The binder covers a surface made of a helix and its neighbouring loops, where acidic and serine side chains mix with hydrophobic ones. That surface belongs to the target, a DUF177 domain-containing protein from Campylobacterota, whose sequence here may represent just one domain.

Target sequence: MKISFDKISATPKSFNLALNDVVFSGALSKIDFNTVKLNGELKGDMEVCCDRCGIVFKTAIEQPLNLELSQKIGQNKDNLDIIEFLNGTIDLEYILQSEIDSIRSSYYYCQKCDGIEEFEVEI

The starting design is an 87-residue minibinder: GKPKIKIEFKFGNFHVIYYLSKPTKHAVFNEMKELLRKLLFRASLKKRLKLIEQFKDFKEDLKKAKNEEEIEEAIDIYLEIFKEILN

Predicted structure:
Amino acid sequence: MKISFDKISATPKSFNLALNDVVFSGALSKIDFNTVKLNGELKGDMEVCCDRCGIVFKTAIEQPLNLELSQKIGQNKDNLDIIEFLNGTIDLEYILQSEIDSIRSSYYYCQKCDGIEEFEVEI
Amino acid sequence: GKPKIKIEFKFGNFHVIYYLSKPTKHAVFNEMKELLRKLLFRASLKKRLKLIEQFKDFKEDLKKAKNEEEIEEAIDIYLEIFKEILN
């Protein structure tokens, strides 16, 4: 799902997007000429691999996602989630996939392998 | 006293420093994952896939590390790999 910056006003525009079993929903609203605020959430399930035995299983996700989307290069990069779409088009699937990839990068253990003892080693 | 682990990443105008006073593998992983998350939102689509692939290798290397020296080595290696991908 792609949305032009030109089609977003100060009035919130709702969106709902699914990728597999994850739903990304929220609203887009214009903050200034070059910037749109995204207020949303991810809900659903994703398949992950057990980091001990490799079995694939589903885990639930539910978390907020709040971003600023810019069509200009920003010099500010503190800890804010600012995404640059320099072609004037917001790609919501890109945003969803990137956040899913970040979430999937954690360690996961299935019920049979439950535990994270390998990470409790003092250094 | 125990040595503290420092994670420092500098690329262009992007500069973060994390200090770990209790350097467990869990703490190291969490800080490196937070760095990954920030990089994913700043990377092109092509570079995102490369970053994710390399972070998966970091997870395995961190899991296998036997001591503080091996953990610091893994951090240093993957910080350089991330810079190379972002170039």

All structures, and all verdicts on whether binding rises, falls or holds, come from computation rather than measurement. Each variant is built on and compared with the working design, the best so far. Mutations are always in the binder.

## Variant 1

What does Leu36→Glu do in the binder's first helix?

Prediction: The modelled interaction gets much weaker. Leu36 only grazes the target's Ser105, and the glutamate variant has no reliable placement on the target. So slight a contact hardly explains the loss. The leucine may instead support the binder's own packing, a role that suits a charged group poorly.

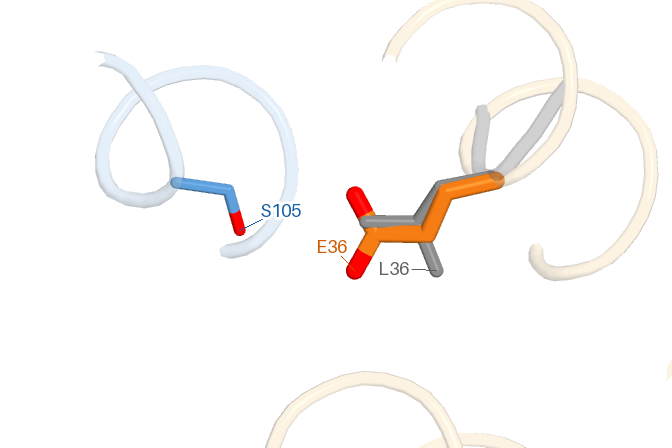
Leu36→Glu laid onto the earlier pose near Ser105, with the old side chain gray, the new one orange and the target's residues blue. Each close-up shows one of several predicted models, with close polar atoms joined by dashes; the text goes by what most predictions agree on, which may be fewer bonds.

## Variant 2

How does Arg37→Val, one position along, fare?

Prediction: It underperforms badly in silico. Arg37 forms salt bridges with the target's Asp81 and Glu99, while the valine variant yields no dependable complex. Short and uncharged, valine cannot pair with these carboxylates, which probably accounts for much of the loss.

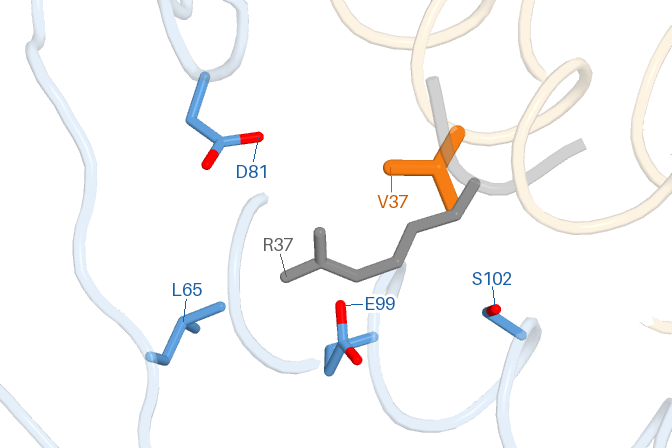
Arg37→Val with the target's Leu65, Asp81, Glu99 and Ser102.

## Variant 3

What follows from the charge reversal Arg48→Glu in the second helix?

Prediction: The variant is far inferior by the score. Arg48 lies against the target's Tyr94 and Ser98, hydrogen bonding to the tyrosine's backbone and to the serine. With glutamate, the binding geometry is uncertain. A carboxylate cannot replace arginine as a hydrogen-bond donor, and this acidic helix may repel it.

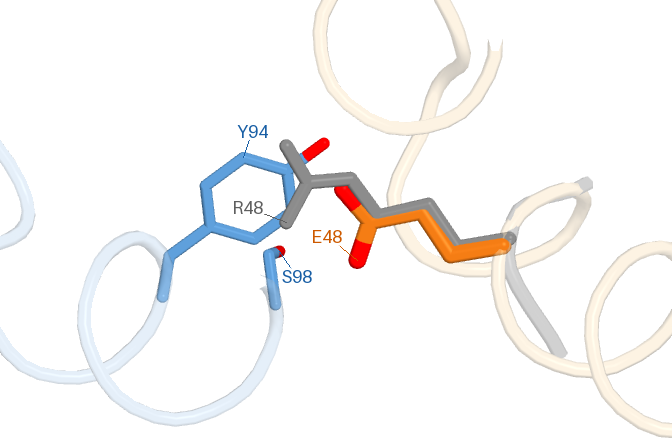
Arg48→Glu laid onto the earlier pose beside the target's Tyr94 and Ser98.

## Variant 4

What is the effect of Ala43→Asn, in the loop between those helices?

Prediction: It is expected to impair binding severely. Ala43 hydrogen bonds through its backbone to the target's Tyr94, and no trustworthy arrangement emerges with asparagine. Asparagine has the same backbone groups, so the cause may be a larger, polar side chain changing the loop's shape.

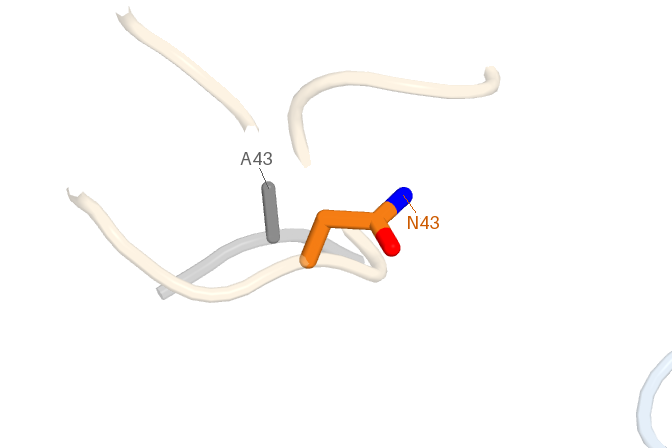
Ala43→Asn, with no target residue close enough to be drawn.

## Variant 5

How does Pro23→Val, in the loop before the first helix, compare?

Prediction: It outperforms the starting design in silico. Pro23 rests against the target's terminal Ile123, whereas valine only brushes it, so the contacts do not explain the gain. Removing proline's ring may let the loop settle differently. Val23 is carried forward.

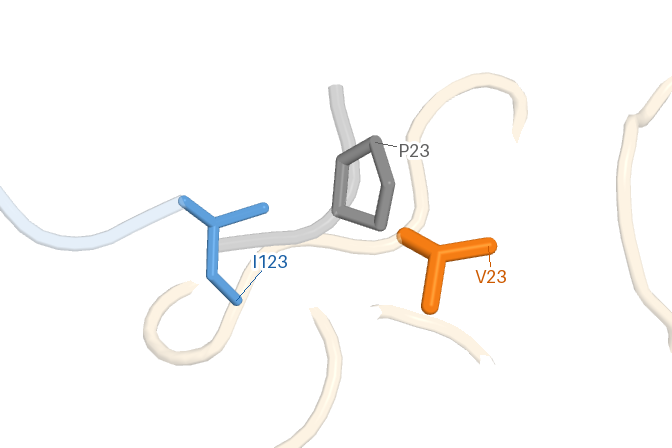
Pro23→Val next to the target's Ile123.

## Variant 6

What happens with Phe41→Tyr, near the end of the first helix?

Prediction: The modelled interaction gets stronger. Phe41 sits among the target's Leu67, Ile83, Ile95 and Ser98, with its backbone bonded to Tyr94. Tyrosine gives up the Leu67 contact and that bond, but keeps the other packing and both touches and hydrogen bonds to Glu99. Its hydroxyl plausibly suits a hydrophobic patch with an acidic rim.

Elsewhere, the binder's Arg37 stops packing against Glu99, and its Lys25 gains a backbone hydrogen bond to the target's Glu122. Tyr41 joins the working design.

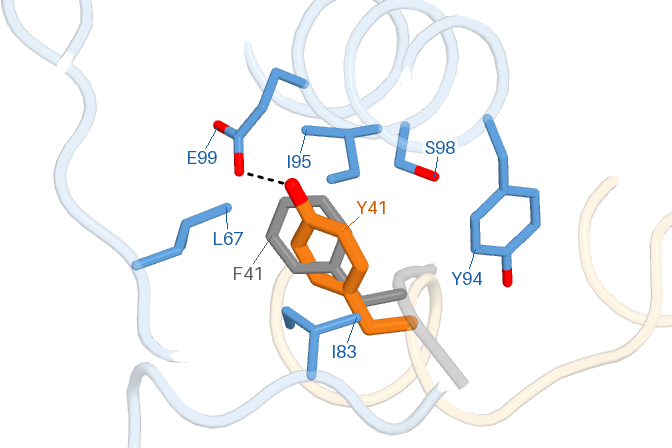
Phe41→Tyr among the target's Leu67, Ile83, Tyr94, Ile95, Ser98 and Glu99.

## Variant 7

How does the loop respond to Ala43→Asp?

Prediction: This variant is much inferior by the score. Alanine's backbone bonds to the target's Tyr94, but the aspartate variant cannot be placed with confidence. Since neutral asparagine also fares badly, charge is unlikely to be the whole story. Their shared size and polarity are likelier causes.

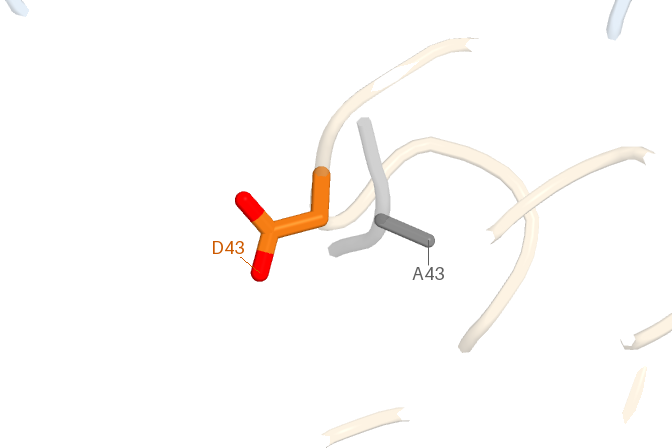
Ala43→Asp laid onto the earlier pose, with no target residue near enough to be drawn.

## Variant 8

What comes of His15→Pro/Leu45→Pro/Asp57→Gly, in the second strand and second helix?

Prediction: The combination is predicted to improve binding. His15 has a backbone hydrogen bond to the target's Asp78, and proline makes no lasting contact. Positions 45 and 57 have no consistent target contact before or after.

The binder's Phe14, Val16 and Lys33 now pack against the target's Lys77, Leu80 and Ile103, respectively. Lys33 loses its hydrogen bond to Ser106 and Arg37 its bridge to Asp81, while the binder's Glu60 no longer sits close to the like-charged Asp51. The benefit seems indirect, and no single mutation can be credited. All three are kept.

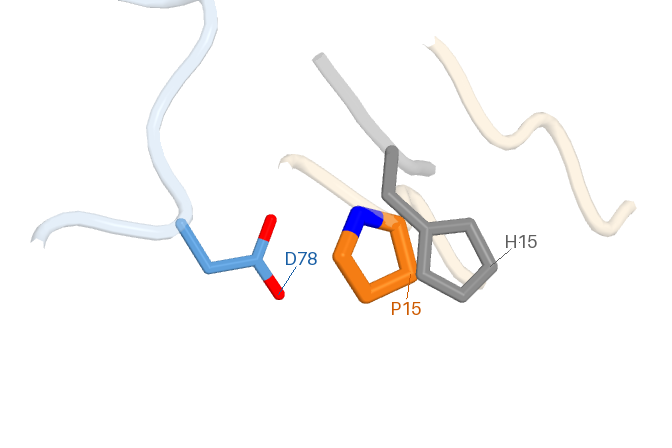
His15→Pro beside the target's Asp78.

## Variant 9

How does Leu40→Ile/Tyr41→Phe/Arg48→Leu fare along the target's helix?

Prediction: It underperforms by a wide margin in silico. In the working design, Leu40 contacts the target's Asp101 and Ser102, Tyr41 hydrogen bonds to Glu99, and Arg48 touches Ser98 and forms a salt bridge with Asp101. The variant has no credible pose. Losing both the hydroxyl and the positive charge may be costly, though β-branched isoleucine could also strain the binder's helix.

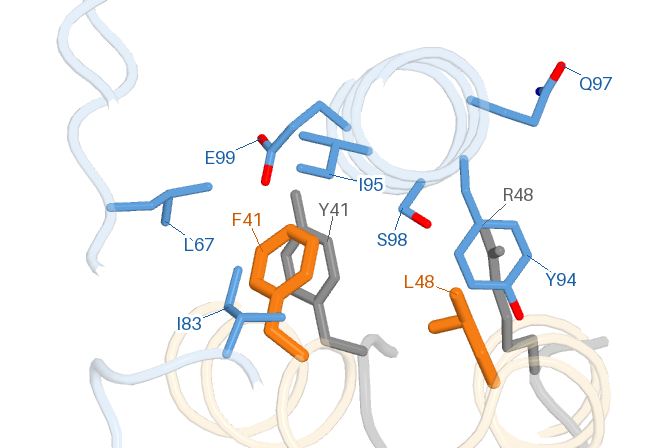
Tyr41→Phe and Arg48→Leu, with target residues including Ile83, Tyr94, Ile95, Ser98 and Glu99.

## Variant 10

What does Leu39→Val/Leu40→Lys/Lys59→Phe do across the first two helices?

Prediction: The modelled interaction weakens sharply. Leu39 skims the target's Leu80, and Leu40 lies on Asp101 and Ser102. Lys59 pairs with Asp51, hydrogen bonds to the backbone of Ser105 and Ser106, and rests against Tyr107. The variant's position on the target is unresolved. Phenylalanine can supply none of lysine's side-chain bonds, making it a reasonable suspect, but its effect is not isolated.

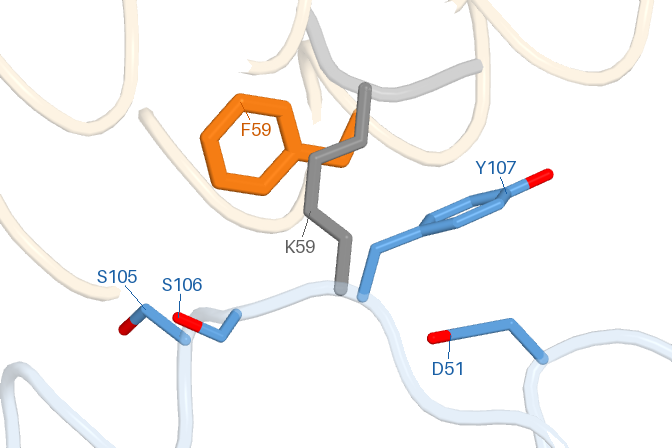
Lys59→Phe with the target's Asp51, Ser105, Ser106 and Tyr107.

## Variant 11

What is the result of Phe14→Leu/Phe29→His/Arg42→Met, in the second strand and first helix?

Prediction: Binding is predicted to suffer greatly. Leu14 lacks phenylalanine's contacts with the target's Lys77 and Asp78. His29 stays against Ser106 and Tyr107 and adds a hydrogen bond to the Ser105 backbone. Met42 only grazes Tyr94, whereas arginine packs on Leu80 and bonds to the backbone of Asn79 and Ile82.

The pose shifts, and the binder's Val16 also leaves Leu80. A looser hold on this target loop may outweigh the new bonds, which include a restored bridge from Arg37 to Asp81.

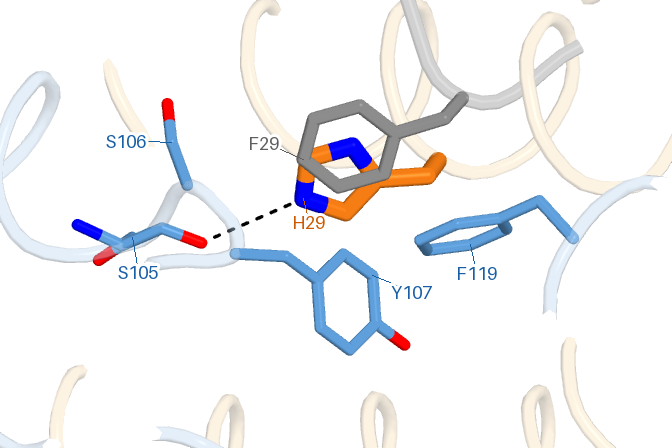
Phe29→His with the target's Ser105, Ser106, Tyr107 and Phe119.

## Variant 12

How does His26→Lys/Lys33→Leu/Arg48→Lys, in the first two helices, compare?

Prediction: It is about level with the working design by the score. Position 26 brushes the target's Phe119 either way. Leu33 gives up lysine's hydrogen bond to the Ser102 backbone and packs on Ser105 and Ser106 instead of Ile103 and Ser106. Lys48 trades arginine's Ser98 contact and Asp101 bridge for packing on Tyr94.

That bridge therefore seems dispensable here, although opposing effects could cancel. None of these mutations is kept.

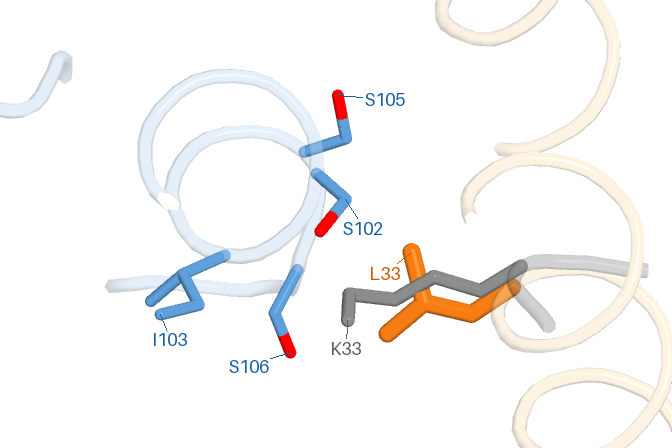
Lys33→Leu beside the target's Ser102, Ile103, Ser105 and Ser106.

## Variant 13

What does Asn67→Ile do in the loop before the third helix?

Prediction: Modelled binding is essentially unchanged. Both side chains make only glancing contact with the target's Ile123, so the added hydrophobic surface apparently finds little to cover. Asn67 stays.

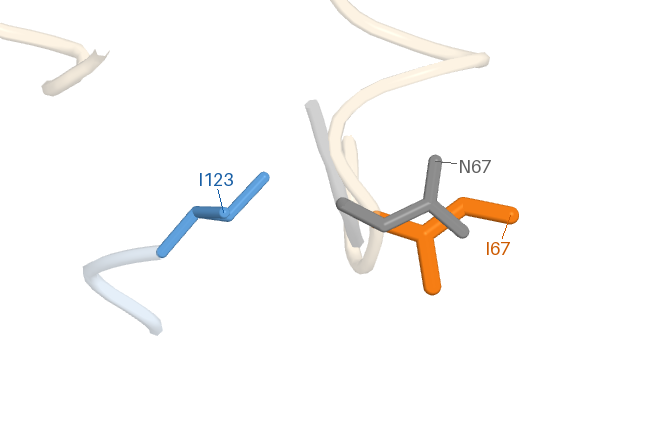
Asn67→Ile near the target's Ile123.

## Variant 14

What follows from Lys22→Leu/Phe29→Leu/Glu68→Arg, in a loop and the first and third helices?

Prediction: The variant underperforms in silico. Leu22 gains packing on the target's Glu122, Arg68 lies more fully against Ile123 than glutamate does, and Leu29 keeps phenylalanine's partners, Ser106 and Tyr107.

The binder also gains contacts with the target's Phe119, but Val16 leaves Leu80, Lys33 moves from Ile103 to Ser105, and Lys59 loses its bond to the Ser105 backbone. Gains along the target's tail may not repay these losses, and the mutation responsible is unknown.

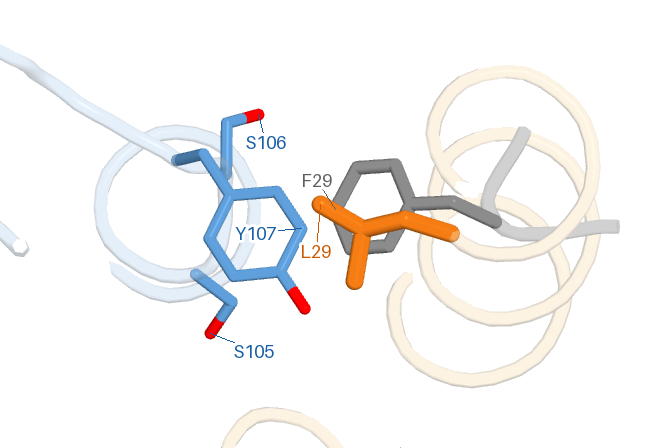
Phe29→Leu with the target's Ser105, Ser106 and Tyr107.

## Variant 15

How does Lys33→His, midway along the first helix, fare?

Prediction: It is superior by the score. Lysine hydrogen bonds to the backbone of the target's Ser102 and packs on Ile103 and Ser106. Histidine loses that packing but bonds to both the backbone and the side chain of Ser102. A compact ring that can donate and accept hydrogen bonds appears well matched to this serine. His33 enters the working design.

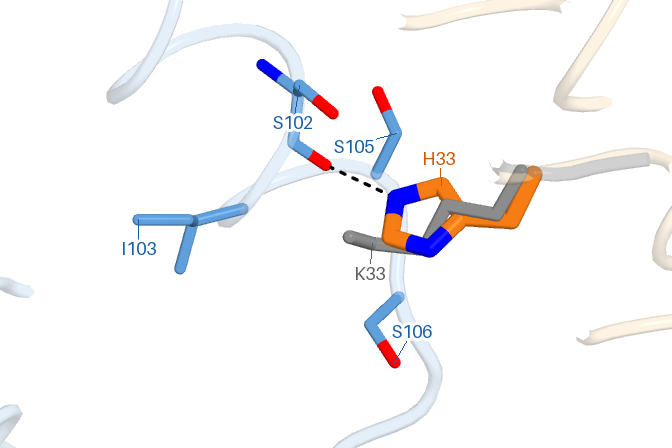
Lys33→His with the target's Ser102, Ile103, Ser105 and Ser106.

## Variant 16

What happens with Leu36→His, a helical turn further on?

Prediction: The modelled interaction becomes far weaker. Histidine, like leucine, scarcely reaches the target's Ser105. The binder's Phe14 leaves Lys77, while His33 and Lys63 gain packing on Ser105 and Phe119, respectively. These small shifts do not explain so large a drop. Together with the glutamate result, it suggests that the binder's own structure needs a nonpolar residue here.

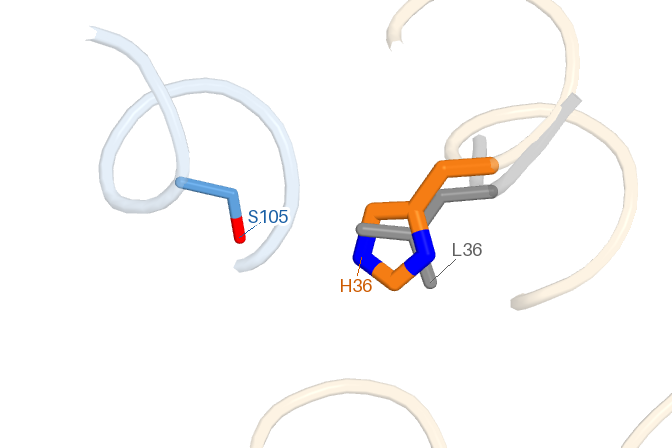
Leu36→His near the target's Ser105.

## Variant 17

What is the effect of Lys38→Ala in the first helix?

Prediction: Binding is expected to stay about the same. Alanine keeps lysine's contact with the target's Leu80 but loses the salt bridge to Asp81. The binder's Arg37 takes up that bridge, which may compensate. Other contacts shuffle too: the binder's Leu40 gains a backbone bond to Tyr94, while Tyr41 loses packing on Tyr94 and Glu99. Lys38 is retained.

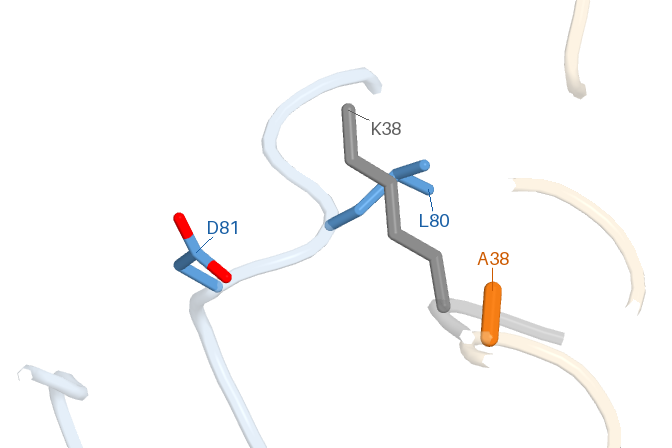
Lys38→Ala beside the target's Leu80 and Asp81.

## Variant 18

How does exchanging rings, His33→Phe, turn out?

Prediction: The variant is markedly inferior by the score. Phenylalanine packs on the target's Ser102, Ser105 and Ser106 but cannot make histidine's hydrogen bonds. Further away, the binder's Phe11 and Arg42 leave Leu80, and Arg42 loses its bond to the Asn79 backbone.

Leucine also lacks hydrogen bonds here, yet is tolerated in a combined variant. The larger, rigid nonpolar ring may therefore add a problem of fit.

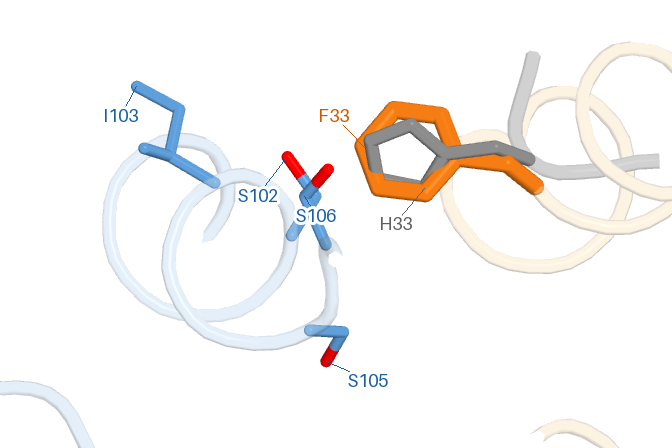
His33→Phe with the target's Ser102, Ile103, Ser105 and Ser106.

## Variant 19

What does the charge reversal Glu60→Lys do in the second helix?

Prediction: It performs about equally in silico. Neither residue holds a persistent target contact, although the binder's Phe14 and Ile71 lose their packing on Lys77 and Ile123. Glu60 is no longer close to the target's Asp51 in the working design, so there is probably little repulsion to relieve. The mutation is not adopted.

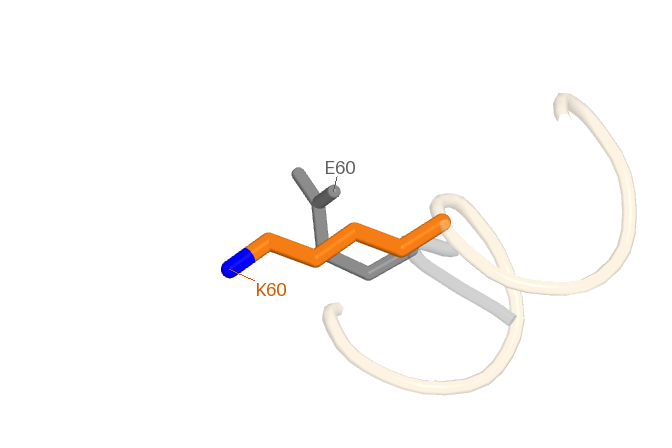
Glu60→Lys, with no target residue close enough to be drawn.

## What the target wants

The best design overall is variant 15, carrying His15→Pro/Pro23→Val/Lys33→His/Phe41→Tyr/Leu45→Pro/Asp57→Gly. It far outperforms the start in silico, and its interface is modelled with confidence.

Final sequence: GKPKIKIEFKFGNFPVIYYLSKVTKHAVFNEMHELLRKLLYRASPKKRLKLIEQFKGFKEDLKKAKNEEEIEEAIDIYLEIFKEILN

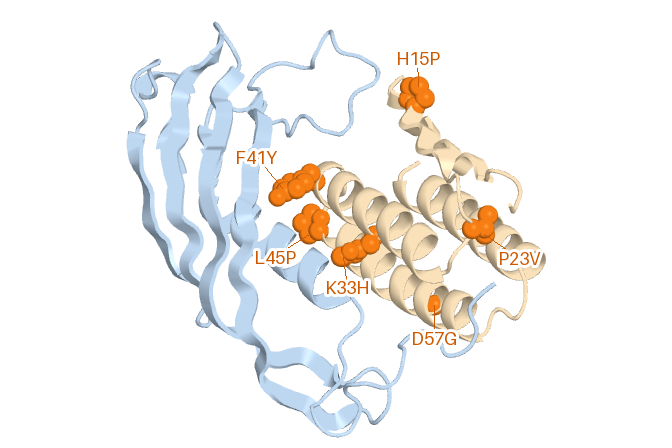
The whole final complex, with the target pale blue, the binder pale orange and the side chains that differ from the start as orange spheres.

Along the target's helix, the predictions favor binder side chains that combine fit with polar bonding. Tyr41 covers Ile83 and Ile95 while bonding to Glu99, Arg37 pairs with the same glutamate, and His33 bonds to Ser102. Position 48, beside Tyr94, appears to suit a long, positive side chain.

On either side, the modelled interface relies on the binder's Arg42 and Lys59, which bond to the target's backbone, with Lys59 also pairing with Asp51. The binder's Phe11, Phe14 and Val16 cover the loop around Lys77 and Leu80, and Phe29 lies against Tyr107. Support for these positions is less direct, coming from contacts and combined mutations. Positions 38, 60 and 67 tolerate the substitutions tried.

The predictions favor keeping leucine at 36 and alanine at 43, even though their side chains do little at the interface. They argue against glutamate or histidine at 36, asparagine or aspartate at 43, valine at 37, phenylalanine at 33 and a negative charge at 48.